A minibinder against a bacterial CHRD domain-containing protein

The target is a bacterial CHRD domain-containing protein, and the sequence shown may be only one domain of it.

Target sequence: MRTMIKLIALSGLILALGPGLQDAAFADLETYTATLSGAQEVPPAATPATGTASIVVDTDLLEGYWNLSFSGLTGSQTGAHFHNAPSGINGGVVFGLPLGSPVNGVWTMTAVQYGELAAGNIYVNVHSTTFAGGEIRGQFTLDSVVEAESESFGAVKSLFR

The binding site lies mainly on a face of beta strands and its bordering loops, where exposed hydrophobic side chains sit among polar and acidic ones. A 63-residue minibinder meets it with two helices.

Starting binder: KISKKELKKQTRKFIRMVPEIIKNMIKMMKGQSPEMAKKIFENNMDFIKKLADRFYEKYIKDL

Folding the sequences together gives this model.
């Protein structure tokens, strides 16, 4: 039985197939991050406020576990959303976030919304009484991928011992 | 009824998701005040518990 040397054979197969196996469409988990600033708002907002956000995506279920934190708003927060538009353009709301910082939650996205996220066309922003259209904004960009593994007999067997 | 193959696949995905959430949680905590970092930690631990509960309900309860 040559299954015991599968790791060596799999390494050789991966090298032979090259970068084509790293297509994002095969990814099991993807992490997107955004850095929020006033300069990214349209029009730009003059503010010391900053923030960070992330989404960990299960690409089979299209469920994104997201986090948002921010500080230094020049007015009281009035809202936070995910929006659909490229950098430099304002877009419509695709998901509403609770008030507060830090906050987290789950976004169950459509296939179209996931395509927009992967294309860099989803942004997060935070609204305040000073900047009703948004005080700080950041586009989500792909930060890391945990690729789907080919199931091997050894790996599957270890889950059920 | 879920097949044995599908159960193993879903168990593998669950096991991989928790470490990625933890990695992301740590990244989000960096540079934060102690109060903010504690809140981020608590929020993400609560979410991991919810993921575990959902996994139990969907794949384990009726085994």
């Amino acid at each position: 039985m040559r299954t015991m040397i599968k790791l060596i054979a799999l390494s050789g197969l991966i090298l032979a197939l090259g970068p084509g196996l790293q297509d994002a469409a095969f990814a099991d988990l993807e992490t997107y991050t955004a850095t929020l600033s006033g300069a990214q708002e349209v029009p730009p907002a003059a503010t010391p406020a900053t923030g960070t956000a992330s989404i960990v995506v299960d690409t089979d279920l299209l469920e994104g576990y997201w986090n948002l934190s921010f500080s230094g708003l020049t007015g009281s927060q009035t809202g936070a959303h995910f929006h659909n538009a490229p950098s430099g353009i304002n877009g419509g709301v695709v998901f509403g976030l609770p008030l507060g910082s830090p906050v987290n939650g789950v976004w169950t996205m459509t296939a179209v919304q996931y395509g927009e996220l992967a294309a860099g066309n989803i942004y997060v922003n935070v609204h305040s009484t000073t900047f009703a259209g948004g005080e700080i904004r950041g586009q989500f960009t792909l930060d890391s991928v945990v690729e789907a593994e080919s199931e091997s007999f050894g790996a599957v067997k270890s889950l059920f011992r | 009824k879920i097949s044995k193959k599908e159960l193993k696949k879903q168990t593998r995905k669950f096991i991989r998701m928790v470490p990625e959430i933890i990695k992301n949680m740590i990244k989000m905590m960096k540079g934060q005040s102690p109060e903010m970092a504690k809140k981020i930690f608590e929020n993400n631990m609560d979410f991991i518990k919810k993921l575990a509960d959902r996994f139990y309900e969907k794949y384990i309860k009726d085994l």

All structures and binding changes here come from computation, not from experiment. Each variant is made from, and compared with, the best design so far, called the reference. Mutations are always in the binder.

Q: What does L51A do in the second helix?

A: It is predicted to weaken binding. L51 has no steady target contact, whereas alanine touches target Y65 in a shifted pose. Among other changes, binder N24, M36 and F47 lose packing on target V56, P102 and V106. Leucine's bulk may help position the helices.

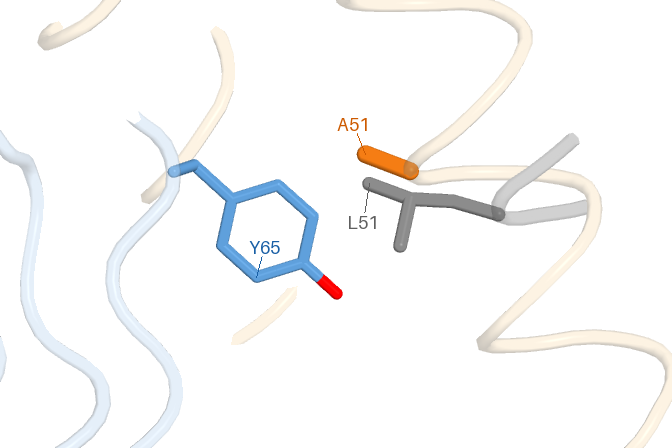
L51A is shown near target Y65, with the old side chain gray, the new one orange and target residues blue. Dashes in these pictures mark polar contacts in a single prediction; only those that persist from model to model count as bonds in the text.

Q: How do M36S and F47V fare together?

A: The pair is inferior by the score, and the model cannot place the binder with confidence. In the reference, M36 rests on target P102 and F47 on target Y65 and V106. Both replacements remove hydrophobic surface from the second helix, a plausible cost that cannot be divided between them.

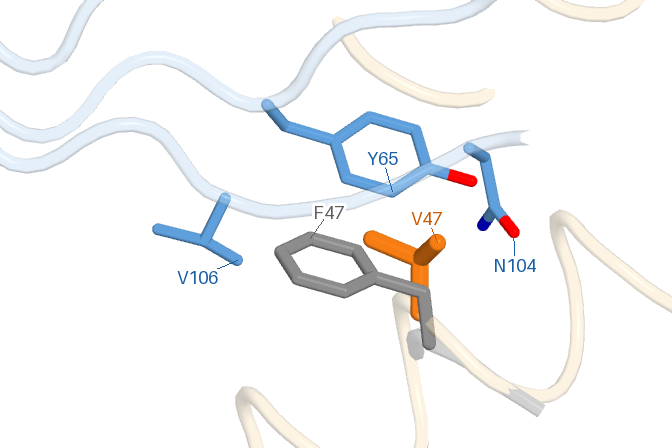
F47V is shown with target Y65, N104 and V106, the variant laid onto the earlier pose.

Q: What about K39R with R54E?

A: This variant is predicted to destabilize the complex. Either side chain at 39 lies against target P102. R54, however, forms a salt bridge with target E63, and glutamate finds no steady partner. Placing a negative charge near an acidic residue is the likelier problem.

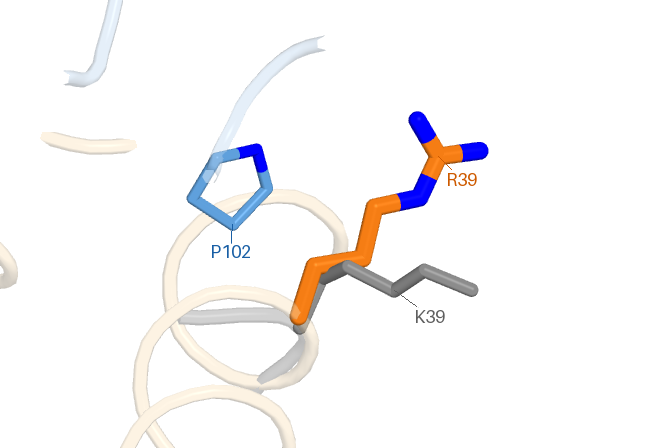
K39R is shown beside target P102, the old binder laid onto the new pose.

Q: What follows from E20Q and K58R?

A: Together they are predicted to strengthen binding greatly, and this variant becomes the reference. Q20, in the first helix, keeps the hydrogen bond to target T31 and the packing on V56 and V146, but loses the bond to S144. K58 has no steady contact, while R58 forms a salt bridge with target E63 as the pose shifts. Removing a negative charge and adding a salt bridge may both suit this acidic surface.

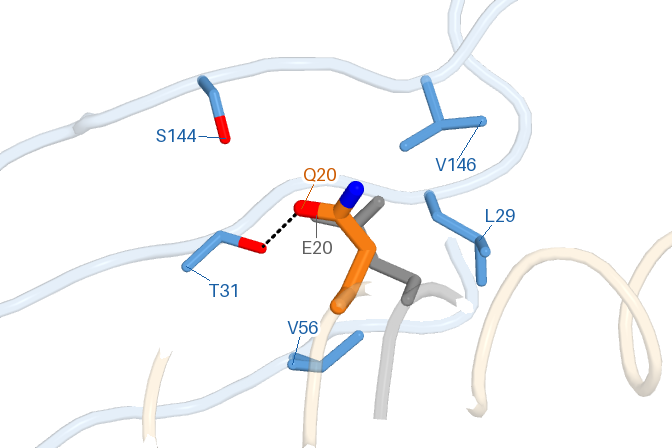
E20Q is shown among target L29, T31, V56, S144 and V146.

Q: How does the design respond to M17A and N44Y?

A: It is far inferior by the score, with no reliable pose. In the reference, M17 packs against target Y65 and N44 only grazes target N67. Alanine removes bulk and tyrosine adds a ring that may not fit, but this variant cannot show which matters.

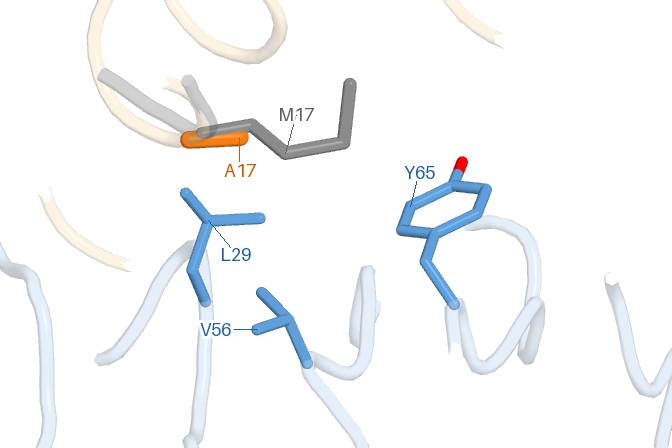
M17A is shown with target L29, V56 and Y65, the variant laid onto the earlier pose.

Q: What happens with F47W and L51F?

A: Predicted binding is much weaker. F47 lies against target Y65, N67, N104 and G105. Tryptophan keeps the first two and exchanges the others for V56 and W66, while F51 contacts Y65 as leucine does. The larger rings may force the accompanying shift in pose, which takes binder M28 off target A53.

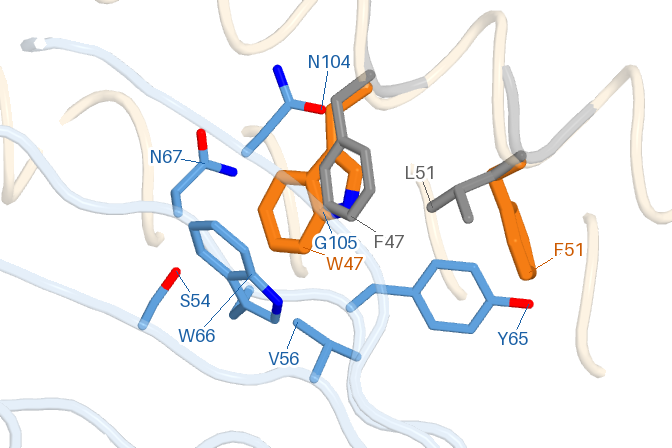
F47W and L51F are shown with target V56, Y65, W66, N67 and N104, the old binder laid onto the new pose.

Q: And M17R with L51I?

A: They are predicted to destabilize the complex strongly. Both positions still touch target Y65, and R17 adds a salt bridge to target D58. The contacts do not explain the loss, though a charge beside hydrophobic residues or a beta-branched side chain in the helix could be costly.

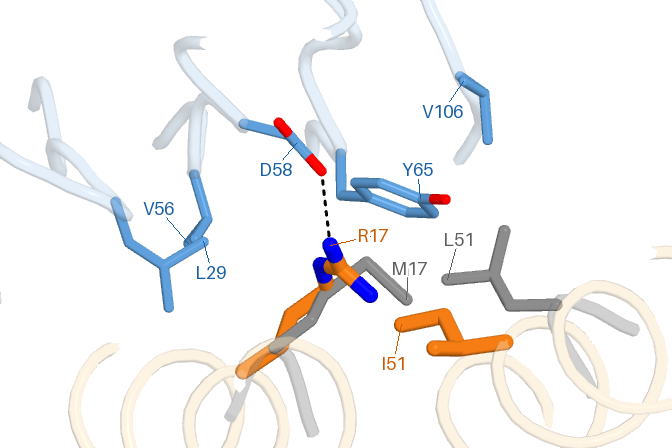
M17R and L51I are shown with target L29, V56, D58, Y65 and V106.

Q: What does L51A do in the present reference?

A: Alone, it is predicted to weaken binding greatly. Leucine and alanine both touch target Y65 here, but the pose moves, and binder F47 loses target G105 while R16 loses its hydrogen bond to the backbone of target E147. Leucine probably supplies a shape that alanine cannot.

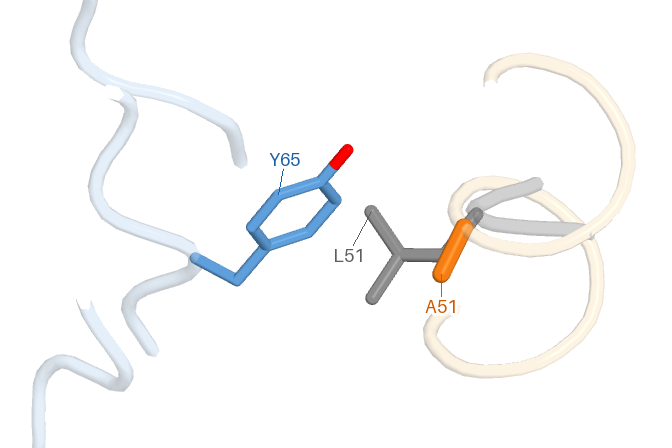
L51A is shown beside target Y65, the old binder laid onto the new pose.

Q: What is the effect of M28Q in the first helix?

A: The variant is inferior by the score. Methionine packs on target A53 and N67. Glutamine gives up A53 and forms hydrogen bonds with N67 and S69. Since polar groups must shed water to pair up, those bonds may not repay the lost hydrophobic contact.

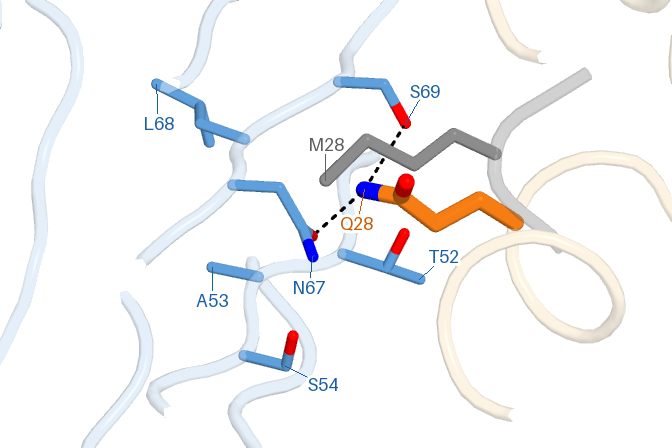
M28Q is shown among target T52, A53, S54, N67, L68 and S69.

Q: How do Q20R and R54N compare with the reference?

A: They are far inferior by the score. R20 keeps target T31 and V56 but trades V146 for L29. N54 hydrogen-bonds to target Y65, replacing arginine's salt bridge with E63. That lost charge pair may contribute, as may fitting a long, charged side chain at 20.

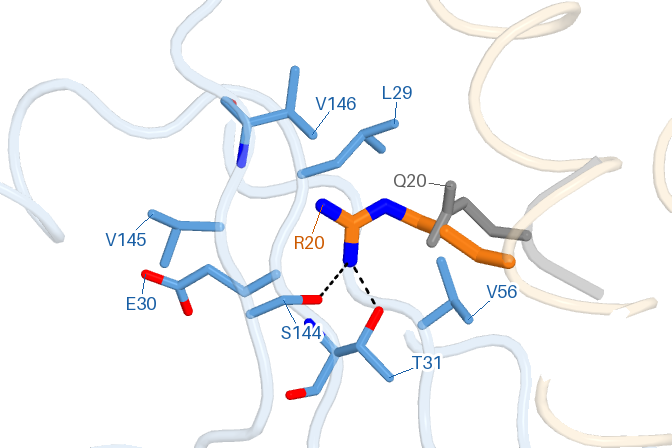
Q20R is shown with target L29, T31, V56, S144 and V146.

Q: What comes of R16Q and N43Q?

A: A large destabilization of the complex is predicted. R16 forms a salt bridge with target D28 and a hydrogen bond to the E147 backbone. Glutamine loses both, leaving packing on target V146 and A148. Q43 gains bonds to the backbone of target P102 and V103 but drops one of asparagine's bonds to N104. The missing charge at 16 is a plausible cause, though not isolated.

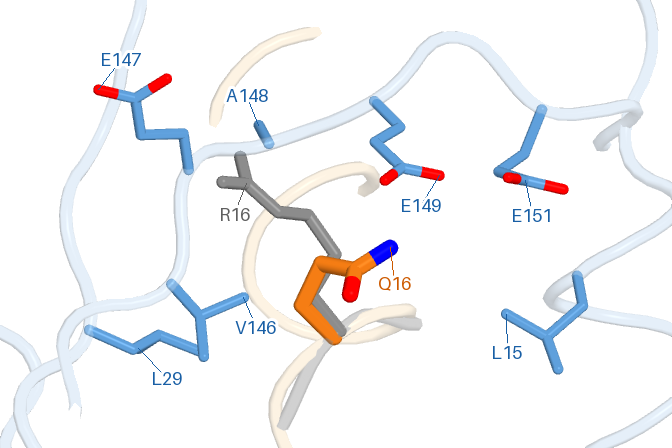
R16Q is shown with target L29, V146, E147 and A148, the old binder laid onto the new pose.

Q: What does R54Y do alone?

A: It is predicted to weaken binding. The salt bridge from 54 to target E63 disappears, and tyrosine makes no steady contact. The pose shifts, with binder K13 leaving target D28 and D58 and pairing with E63. This suggests that R54 helps anchor the binder's position.

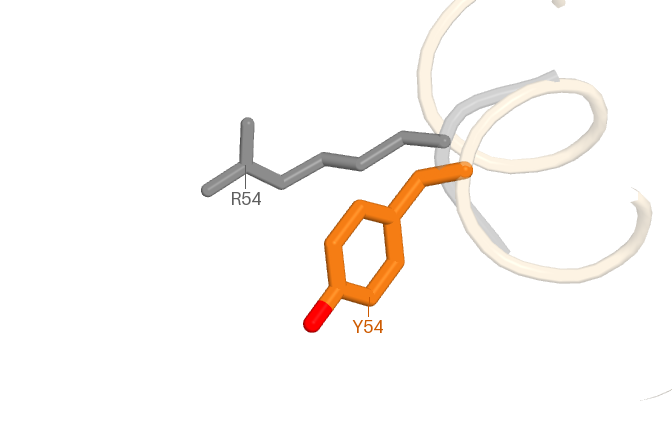
R54Y is shown with the old binder laid onto the new pose and no target residue close enough to draw.

Q: What about L51N with R54W?

A: By the score, this pair is far inferior. Neither new side chain holds a target contact, so both the packing on target Y65 and the bridge from 54 to E63 are gone. Binder K13 again leaves target D28 and D58. Losing neighboring hydrophobic and charged anchors probably lets the binder slip.

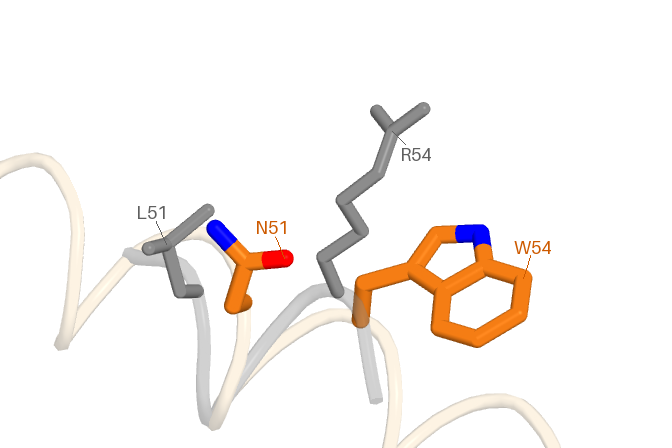
L51N and R54W are shown with the old binder laid onto the new pose and no target residue close enough to draw.

Q: How does K27R fare in the first helix?

A: It is predicted to stabilize the complex and is carried into the reference. Both lysine and arginine form a salt bridge with target D143, and in the shifted pose binder K23 joins in. Arginine's broad guanidinium group may engage the carboxylate more favorably.

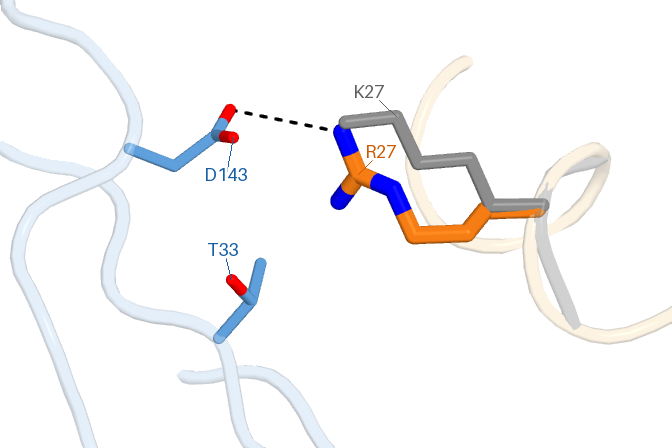
K27R is shown with target T33 and D143, the old binder laid onto the new pose.

Q: What happens with R58K?

A: Restoring lysine is predicted to weaken binding. It still bridges to target E63, but the pose shifts, and binder K13 and R54 lose packing on target L29 and V106. Arginine's shape seems to matter beyond its charge, suggesting that K58R contributed to the earlier gain.

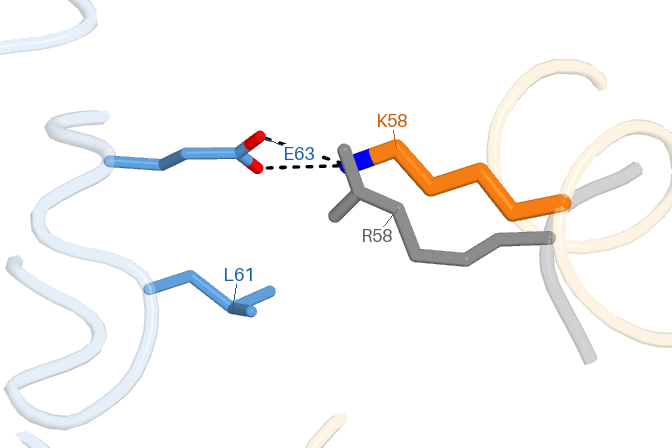
R58K is shown with target L61 and E63.

Q: What is the result of R54V and Y56Q?

A: Binding is predicted to weaken sharply. Valine loses arginine's salt bridge with target E63 and its packing on V106, consistent with the other replacements at 54. Binder position 56 has no steady target contact before or after, though an effect on the binder's own fold remains possible.

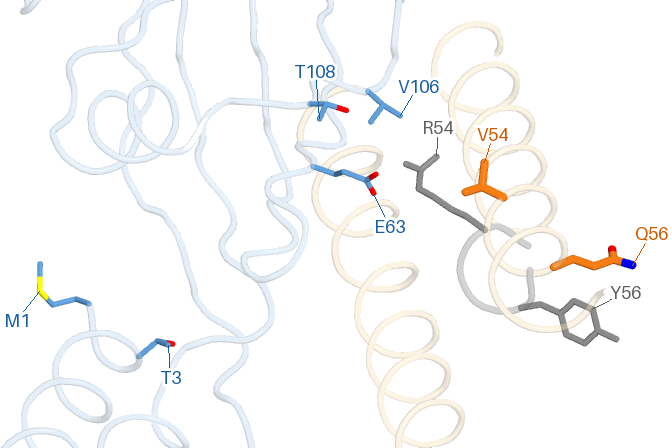
R54V and Y56Q are shown with target M1, T3, E63, V106 and T108.

Q: How do M17A and P19K fare together?

A: They are superior by the score and become part of the reference. Position 17 moves from target Y65 to L29, and binder R16 and R58 gain packing on target L29 and L61. Neither residue at 19 contacts the target steadily, but replacing proline may regularize the first helix. Neither mutation can take sole credit. Alanine is evidently tolerated at 17 here, which casts suspicion on N44Y in the earlier pair, although the background differs.

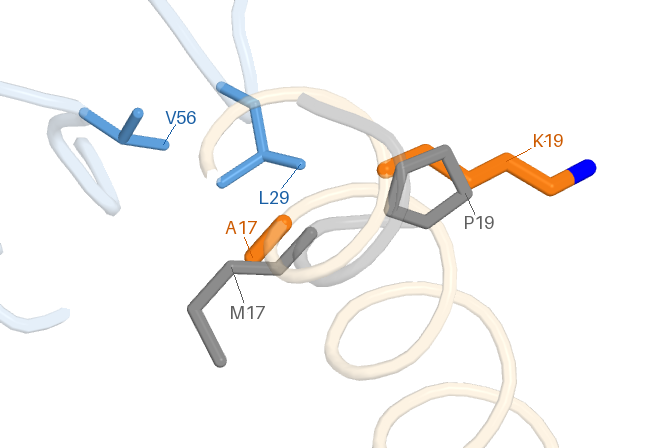
M17A and P19K are shown with target L29 and V56, the old binder laid onto the new pose.

Q: What do K13I and R58E do?

A: They are predicted to destabilize the complex greatly. Isoleucine keeps the packing on target D28 and L29 but loses lysine's salt bridges with D58 and D60. E58 loses arginine's contacts with target L61 and E63. Both remove positive charge facing acidic residues, which probably accounts for the decline.

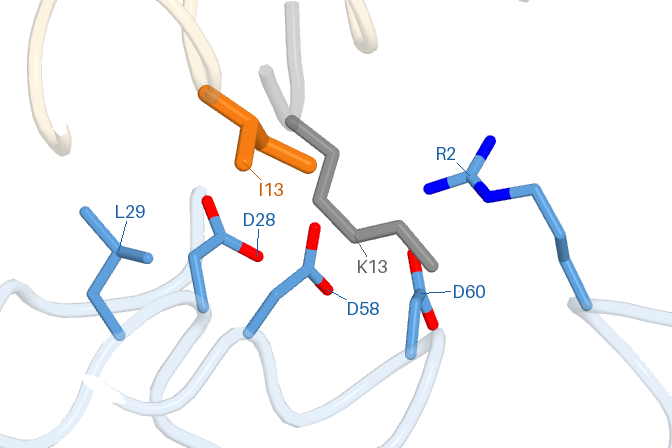
K13I is shown with target R2, D28, L29, D58 and D60.

The best design overall carries M17A, P19K, E20Q, K27R and K58R. It is far superior to the start by the score, and its interface is predicted with confidence.

Final binder: KISKKELKKQTRKFIRAVKQIIKNMIRMMKGQSPEMAKKIFENNMDFIKKLADRFYERYIKDL

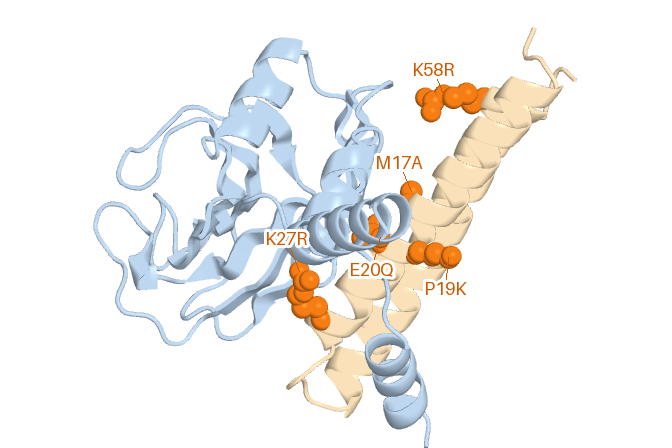
The final complex is shown with the target pale blue, the binder pale orange and side chains that differ from the start as orange spheres.

For this target, the predictions favor positive side chains facing its acidic residues: binder K13 at target D58 and D60, R16 at D28, R27 at D143, and R54 and R58 at E63. Arginine is preferred to lysine at 27 and 58. Support for K13 and R16 comes only from paired mutations.

Between these anchors, the predictions favor moderately sized hydrophobic side chains, with binder M28 at target A53 and F47 and L51 at target Y65. Neutral amides at binder 20, 24 and 43 supply hydrogen bonds to target T31, S54 and N104, and alanine at 17 suits the model alongside lysine at 19. Binder M25, I26, M29 and F41 also pack on the target helix spanning S152 to F160, though no variant tests them.

The predictions argue against removing or reversing the positive charges, shrinking L51, enlarging 47 and 51 together, or trading the hydrophobic contact at 28 for extra hydrogen bonds.